# Shaping a nanobody against a Chloroflexota oxidoreductase

The target is a TIGR03667 family PPOX class F420-dependent oxidoreductase from a Chloroflexota bacterium, or possibly one domain of it. The binder is a 118-residue nanobody, numbered sequentially rather than by an antibody scheme.

Target sequence: MSDNIHDFEDLIRDSQFAWFTTVRADGQPQPTPVWFIWDGATFVIYSQPQAQKVRNLRANPKVALSFAGDDEGEEYLVVMGHAAIDAQAPAPKDNAAYMAKYSAGIANIDMTPDSFNATFSLAIRITPMRVRGE

Starting nanobody: EVQLVESGGGLVQPGGSLRLSCAASGYTFSIRQTGWYRQAPGKGREFVAAILRSGSTNYADSVKGRFTISRDNSKNTVYLQMNSLRAEDTAVYYCAAVDFEALFKRYWGQGTQVTVSS

Folding the sequences together gives this model.
């Protein structure tokens, strides 16, 4: 087991999506699958402004991102951290790493970069605080 | 549960027009895109047109200028106006709804047959 996120950069890079857990007002954890980019210090995800995960994180910024490296639970990473809306982050189509990773996925859901940009207009920045992984 | 029911298919001559309807029920807030796909005999299912809840539209090149997607929010219904129909447009047409909070999972209707015959 490791508590250094940099030991897991291959898992993070190779993961197509992550489970993003936020907490509802009634205390219920709510995991949702998300696309993401890791920049070496923080994660960025893009969301619709009206999504439940946005309401959750505004009330309680404590969140988790979970990555599975296999189907057996032998390789995994759990990132516990804080989420905030980042108005200074670039929009999705201006995030070169994000577009490199997800442009094929955007086309596969029959969207254009412009329509994706207009739809997933909120950048959520997740700062890791503590990790556990193997 | 999202349920989609297509209607408006039928037999039409080349150059003719049809209007397909997709009536939806059980839409959740996370369903943000509705579209039309088609499957011709012996071929894979292909994209035709989509409309976002914002009103933005996207079309396959093969139908651009001939087909128009639209939505009537009061009836919870999405339409595909098909003009200048060609034999190549013959297919089963499927309505699909996309859940933007479930990593873009698609829900499908049962399909409606469009036949363009000379």
């Amino acid at each position: 087991m490791s508590d250094n996120i940099h030991d897991f950069e291959d898992l993070i890079r190779d993961s197509q999506f992550a489970w993003f857990t936020t907490v509802r007002a009634d205390g219920q954890p709510q995991p949702t699958p998300v696309w993401f980019i890791w920049d070496g210090a923080t994660f960025v995800i893009y969301s619709q402004p009206q999504a439940q995960k946005v309401r959750n994180l505004r009330a309680n910024p404590k969140v988790a991102l979970s990555f599975a490296g296999d189907d057996e639970g032998e390789e995994y990473l759990v990132v516990m951290g804080h989420a905030a809306i980042d108005a200074q982050a670039p929009a999705p189509k201006d995030n070169a790493a994000y577009m490199a990773k997800y442009s094929a996925g955007i086309a596969n859901i029959d969207m254009t970069p412009d329509s994706f940009n207009a739809t997933f207009s909120l950048a959520i920045r997740i700062t890791p605080m503590r990790v556990r992984g193997e | 549960e999202v349920q989609l029911v297509e209607s408006g298919g039928g037999l039409v001559q080349p150059g003719g027009s049809l209007r397909l309807s997709c009536a939806a029920s059980g839409y959740t807030f996370s369903i943000r895109q509705t579209g039309w796909y088609r499957q011709a005999p012996g071929k894979g299912r292909e994209f035709v047109a989509a409309i976002l809840r914002s009103g933005s539209t996207n079309y396959a090149d093969s139908v651009k200028g001939r087909f128009t997607i639209s939505r009537d929010n009061s009836k919870n219904t999405v339409y595909l106006q098909m003009n200048s129909l060609r034999a190549e447009d013959t297919a089963v047409y499927y309505c699909a709804a996309v859940d933007f909070e479930a990593l873009f999972k698609r829900y499908w209707g049962q399909g409606t047959q469009v036949t363009v015959s000379s």

The site combines a strand around Pro33 and Val34, helical residues including Lys53, Asn108, Ile109, Phe116 and Thr119, and loop residues including Phe17, Trp35, Gln48, Asp110, Met111 and Phe120. The starting nanobody meets it with all three CDR loops, while framework residues Tyr37 and Phe47 lie against the target's Asp110.

All structures here are modeled, and the effects on binding are computed estimates, untested by experiment. The starting nanobody is the first working design, against which mutations are compared until something improves on it.

## 1. F100W/R106L

Once F100W/R106L is made, the binder is predicted to grip the target far more loosely than the working design does. In CDR3, Phe100 ordinarily rests against the target's Gln48, Met111, Thr119 and Phe120, while Arg106 hydrogen-bonds to the Asn108 backbone and forms a salt bridge with Asp110. The variant has no reliable bound structure. Tryptophan may be too bulky, and leucine cannot supply arginine's polar interactions; either could be responsible.

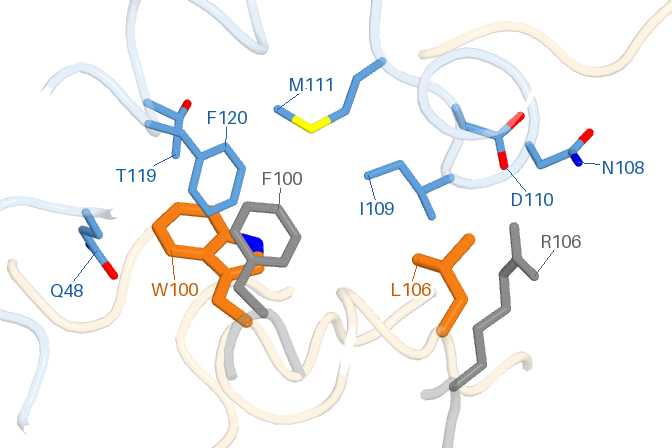
F100W/R106L, with old side chains in gray, new ones in orange and target residues, including Asp110, Met111 and Phe120, in blue. Dashes in these pictures mark polar contacts in a single prediction; only those that persist from model to model count as bonds in the text.

## 2. F100M

F100M on the target: a predicted impairment. Methionine keeps this position hydrophobic, yet the binder's placement becomes uncertain. The surface around the target's Met111 and Phe120 seems to suit the flat, rigid ring of phenylalanine better than a flexible chain.

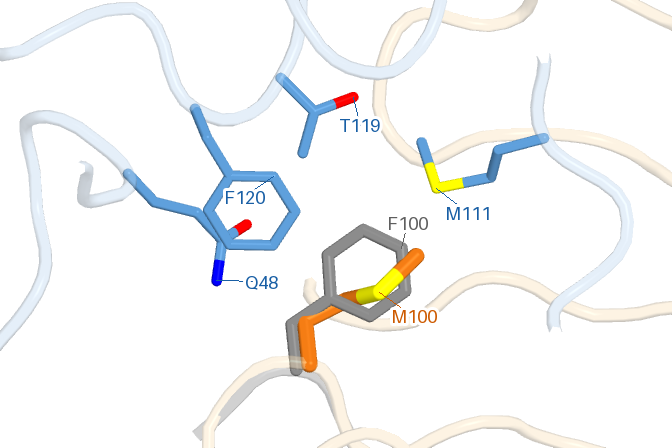
F100M beside the target's Gln48, Met111, Thr119 and Phe120.

## 3. F29Y/F104L

The F29Y/F104L variant is predicted to bind much worse. The binder's Phe29, in CDR1, leans on the target's Gln50, and Phe104, in CDR3, nestles against Trp35, Ile109 and Phe120. No convincing complex remains. Leucine may fill that aromatic patch poorly, though the added hydroxyl at position 29 could also matter.

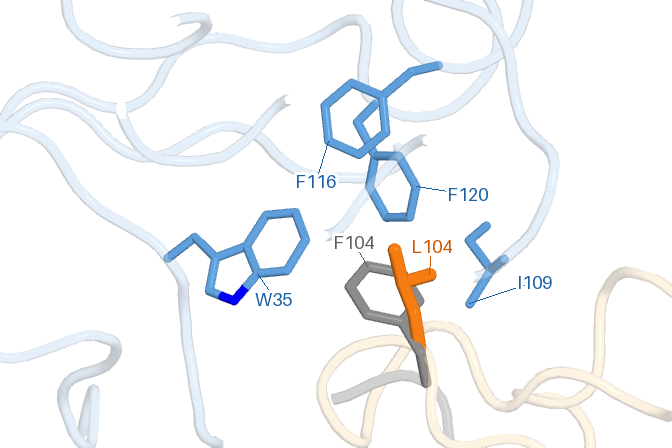
F104L with the target's Trp35, Ile109, Phe116 and Phe120.

## 4. R32K/E101S

One would expect R32K/E101S to bind much more weakly than the working design. The binder's Arg32 (CDR1) and Glu101 (CDR3) both hydrogen-bond to the target's Gln48, and Glu101 also pairs with Lys53. Lysine keeps arginine's charge, whereas serine gives up glutamate's charge and reach. That makes E101S a plausible suspect, but the variant's binding mode is too uncertain to tell.

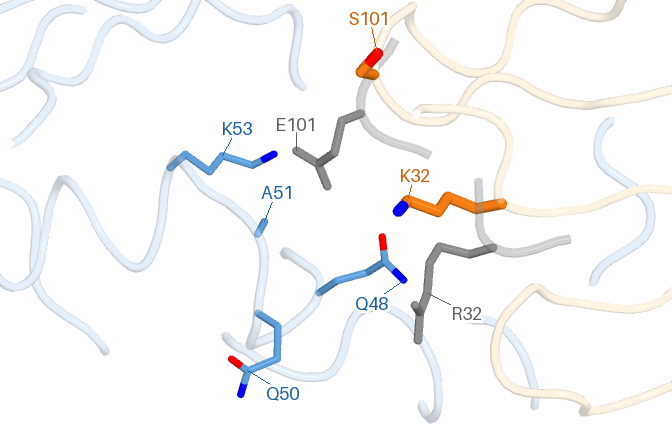
R32K/E101S near the target's Gln48, Gln50, Ala51 and Lys53.

## 5. F29L/L103M

With F29L/L103M, the predicted grip is far looser. Leu103, in CDR3, sits on a hydrophobic patch formed by the target's Phe17, Pro33, Val34 and Trp35. Methionine is chemically similar but unbranched, and F29L removes the ring beside the target's Gln50. The complex no longer settles into a clear arrangement, and the two effects cannot be separated.

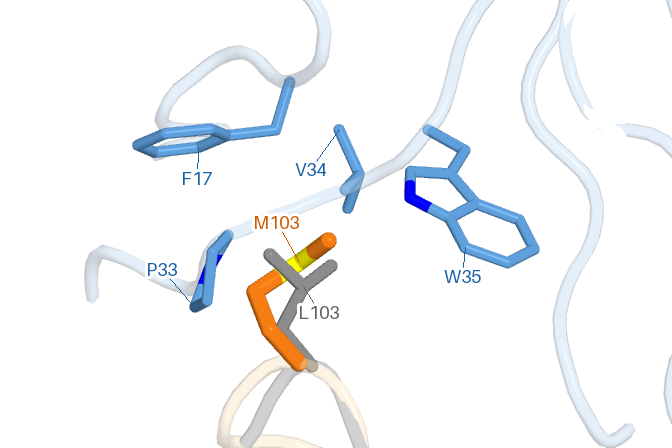
L103M against the target's Phe17, Pro33, Val34 and Trp35.

## 6. F29L/L103D

F29L/L103D on the target: a large predicted impairment. Again there is no dependable bound structure. Aspartate would bring a charge onto the nonpolar patch that Leu103 covers, which is usually costly. However, this design shares F29L with the previous one, so that mutation might account for both results.

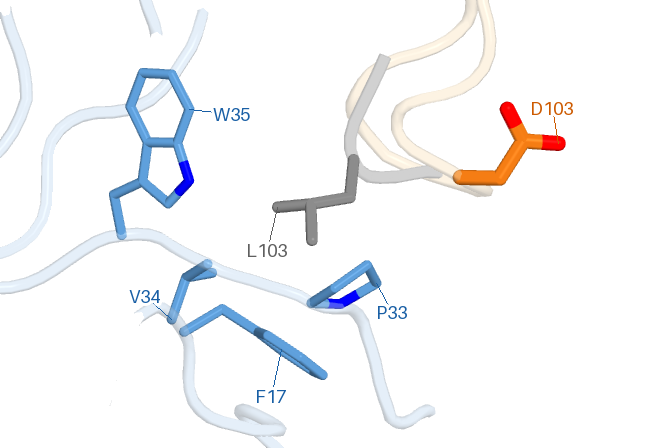
L103D with the target's Phe17, Pro33, Val34 and Trp35.

## 7. E101N

The E101N variant binds much worse, according to the prediction, and its position on the target is unresolved. Asparagine can hydrogen-bond, but it is shorter than glutamate and neutral. This single mutation, consistent with the serine in design 4, suggests that reaching the target's Gln48 and Lys53 with a negative charge matters.

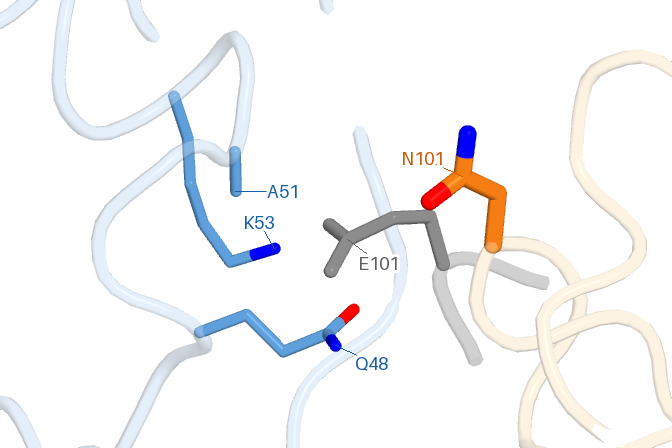
E101N near the target's Gln48, Ala51 and Lys53.

## 8. V98M

One would expect V98M to bind more tightly than the working design. Val98, in CDR3, has no consistent contact with the target, whereas the longer methionine reaches Ile109. The added hydrophobic packing apparently outweighs the loss of the contact between the binder's Phe100 and the target's Met111. This becomes the working design.

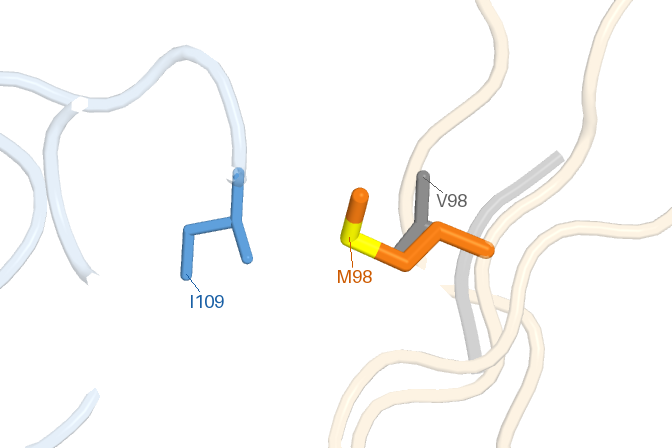
V98M beside the target's Ile109.

## 9. M98V/K105Y

Once M98V/K105Y is made, the binder is expected to hold the target far more loosely. Restoring valine removes the side chain that reaches the target's Ile109, and no trustworthy complex emerges. Because the starting nanobody docks with Val98, suspicion also falls on K105Y. Lys105, in CDR3, has no stable target contact, so any effect there may be indirect.

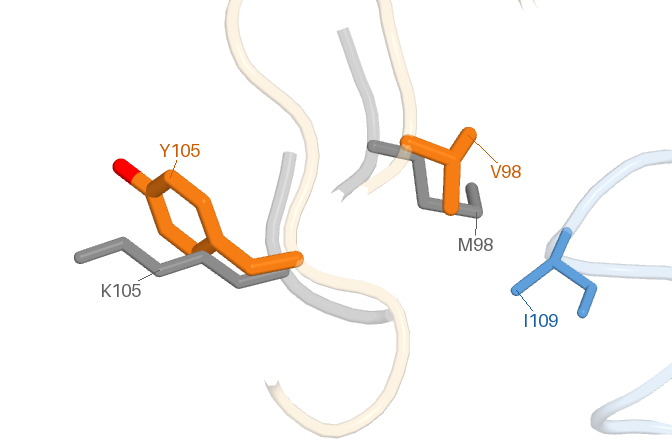
M98V/K105Y, shown with the target's Ile109.

## 10. L52F/L103K

L52F/L103K on the target: a severe setback in predicted binding. In the working design, CDR2's Leu52 only grazes the target's Met111 and Thr119, while Leu103 covers the patch around Phe17 and Pro33. The variant cannot be placed with confidence. A charged lysine seems ill suited to that patch, although the larger ring at position 52 may contribute.

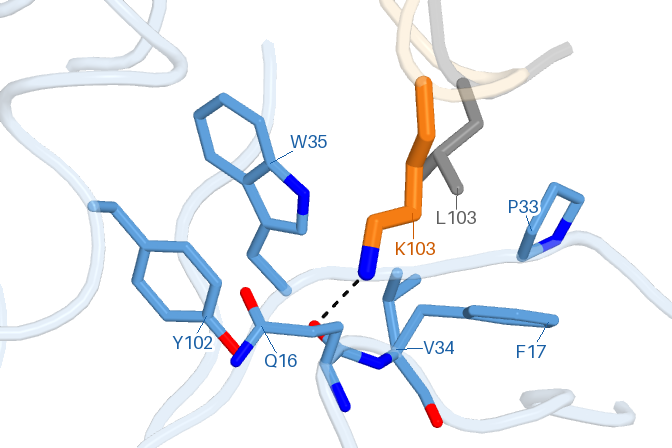
L103K among target residues including Phe17, Pro33, Val34 and Trp35.

## 11. R32D/A102L

The R32D/A102L variant is predicted to bind much better. Binder position 32 only brushes the target's Gln48, before and after, and CDR3 position 102 likewise only brushes Pro33. Phe100 regains its contact with the target's Met111, but the contacts do little to explain so large a gain. Both mutations join V98M in the working design, and neither can be credited alone.

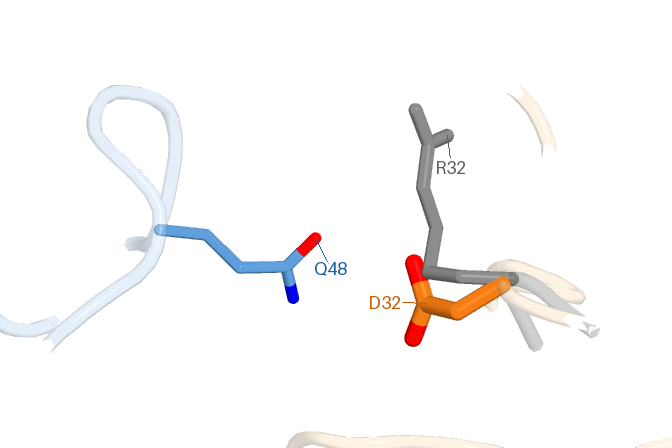
R32D beside the target's Gln48.

## 12. M98V

One would expect M98V to bind more weakly than the new working design. Valine falls short of the target's Ile109. Elsewhere, the binder's Leu103 picks up Trp35 and its Phe104 picks up Phe116, apparently without making up the loss. This reversal supports the value of Met98 in a second background.

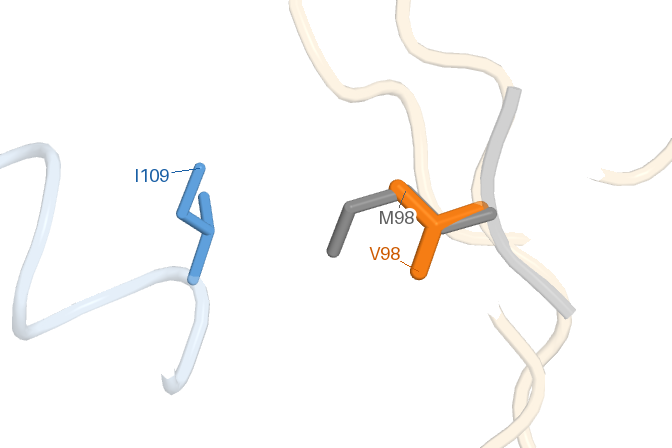
M98V with the target's Ile109.

## 13. F100E/L103F

After F100E/L103F, the modeled grip is far looser, with no well-defined binding mode. Glutamate replaces the ring lying against the target's Met111 and Phe120 with a charge. Phenylalanine brings extra bulk to where Leu103 meets Phe17, Pro33 and Val34. Either change could disrupt the hydrophobic center of the interface.

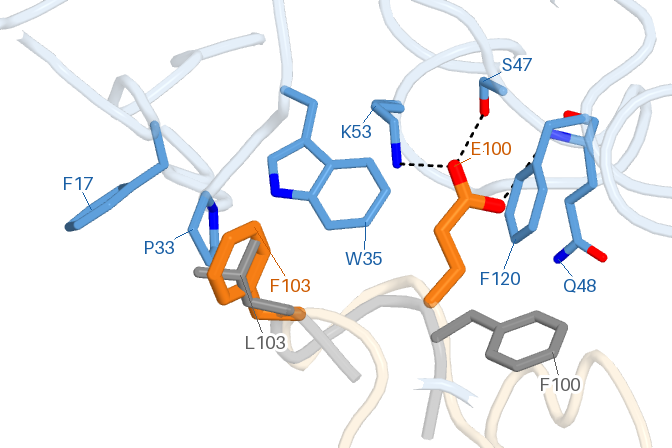
F100E/L103F among target residues including Phe17, Pro33, Trp35, Gln48 and Phe120.

## 14. L103A/R106E

L103A/R106E on the target: a major predicted impairment. Alanine keeps the contact with the target's Pro33 but no longer reaches Phe17 or Val34. Glu106 loses arginine's bonds to the Asn108 backbone and Asp110, and its negative charge may be repelled by that aspartate. The binder's Phe100 also slips off Gln48. Lost packing and reversed charge could both contribute.

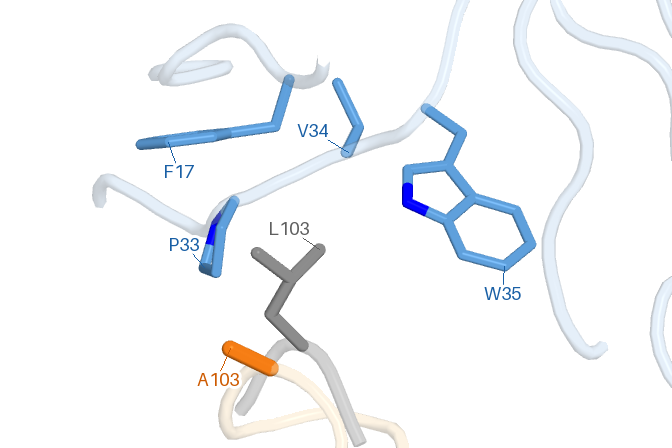
L103A against the target's Phe17, Pro33, Val34 and Trp35.

## 15. N58E

The N58E variant is predicted to bind about as well as the working design. Asn58, in CDR2, hydrogen-bonds to the backbone of the target's Asp110, while glutamate only skims Asp110 and Thr112. That hydrogen bond therefore seems dispensable. With nothing gained, the mutation is not kept.

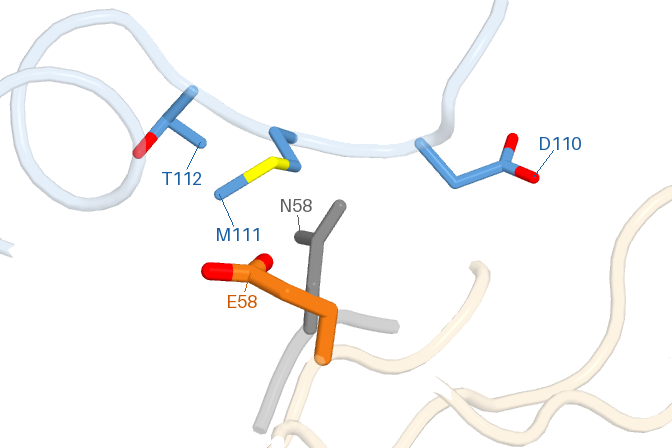
N58E near the target's Asp110, Met111 and Thr112.

## 16. R53Y/F100S

One would expect R53Y/F100S to bind far more weakly. In CDR2, Tyr53 settles against the target's Gln50, which arginine hardly reaches. Ser100, however, retains only Phe120 among phenylalanine's partners. The binder's Gln33, Leu52 and Asn58 also lose their hold on the target's Ile109, Met111 and Asp110, respectively. The ring at position 100 may help seat the surrounding interface, though R53Y is not tested separately.

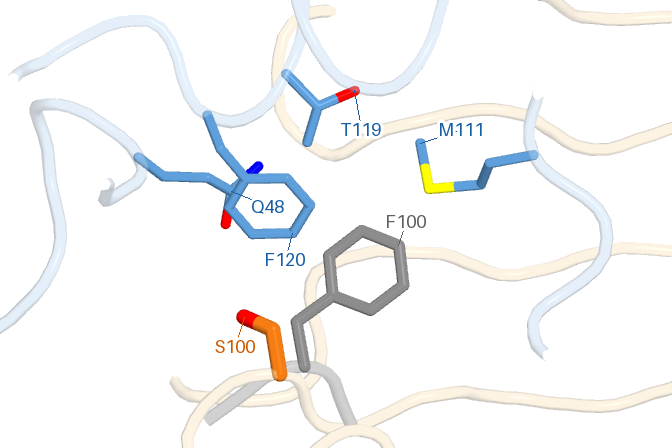
F100S with the target's Gln48, Met111, Thr119 and Phe120.

## 17. Q33K/N58L

Once Q33K/N58L is made, the binder is predicted to grip the target more tightly. Gln33, in CDR1, hydrogen-bonds to the backbone of the target's Ile109; lysine reaches the backbone of both Ile109 and Asp110, as suits an amino group facing carbonyl oxygens. Leu58 trades asparagine's hydrogen bond for hydrophobic contact with Met111, and the binder's Asp32 now hydrogen-bonds to Gln48. The mutations enter the working design together, their separate contributions unknown.

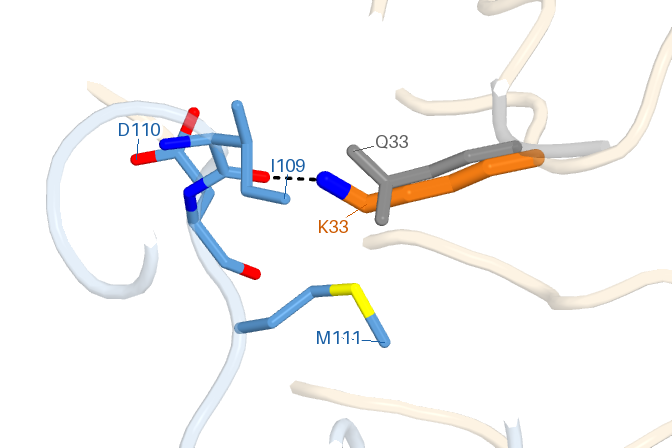
Q33K beside the target's Ile109, Asp110 and Met111.

## 18. K33Y/M98V

K33Y/M98V on the target: a large predicted impairment. Tyrosine loses lysine's backbone hydrogen bonds and lies only loosely near the target's Ile109, Asp110 and Met111, while valine again gives up Ile109. M98V alone costs less in design 12, so K33Y probably adds to the damage, although the backgrounds differ.

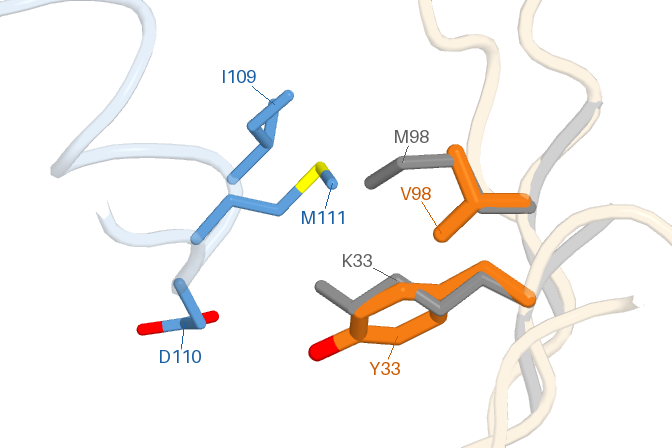
K33Y/M98V with the target's Ile109, Asp110 and Met111.

## The resulting nanobody

Design 17 is the best overall, carrying R32D/Q33K/N58L/V98M/A102L. It is predicted to bind far better than the starting nanobody, with a confidently modeled interface.

Final sequence: EVQLVESGGGLVQPGGSLRLSCAASGYTFSIDKTGWYRQAPGKGREFVAAILRSGSTLYADSVKGRFTISRDNSKNTVYLQMNSLRAEDTAVYYCAAMDFELLFKRYWGQGTQVTVSS

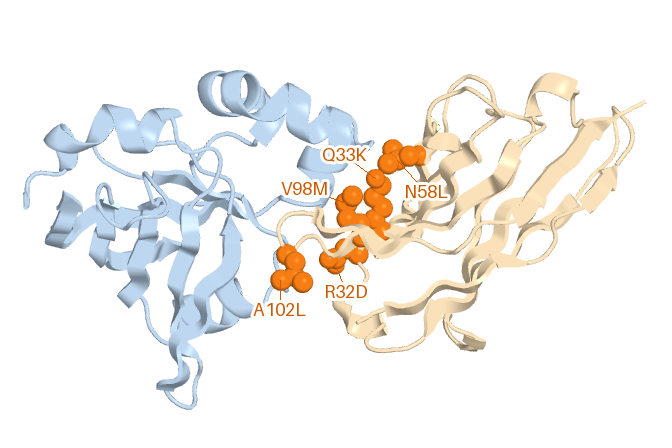
The final complex, with the target in pale blue, the binder in pale orange and side chains that differ from the start as orange spheres.

## What this target wants from a binder

The predictions favor a hydrophobic CDR3 with closely fitted side chains. The binder's Phe100 lies against the target's Gln48, Met111, Thr119 and Phe120; Leu103 covers Phe17, Pro33 and Val34; and Phe104 meets Trp35, Ile109, Phe116 and Phe120. Position 98 benefits from a nonpolar side chain long enough to reach Ile109. The evidence is most direct for Phe100 and Met98, since positions 103 and 104 change only alongside other mutations.

Around this center, the models favor complementary polar groups: Glu101 for the target's Gln48 and Lys53, Arg106 for Asp110 and the Asn108 backbone, and Lys33 for the Ile109 and Asp110 backbone. Framework Tyr37 and Phe47 also contact Asp110 but are never varied. Position 58 appears tolerant, and in the best design its leucine joins Leu52 against the target's Met111. Asp32 and Leu102 are favored as a pair, for unclear reasons.

The predictions argue against replacing the ring at binder position 100, shortening Met98, or swapping Glu101 for a shorter, neutral residue. More tentatively, they discourage charge or altered shape at 103, a smaller residue at 104, loss of the positive charge at 106, and tyrosine at 33 or 105.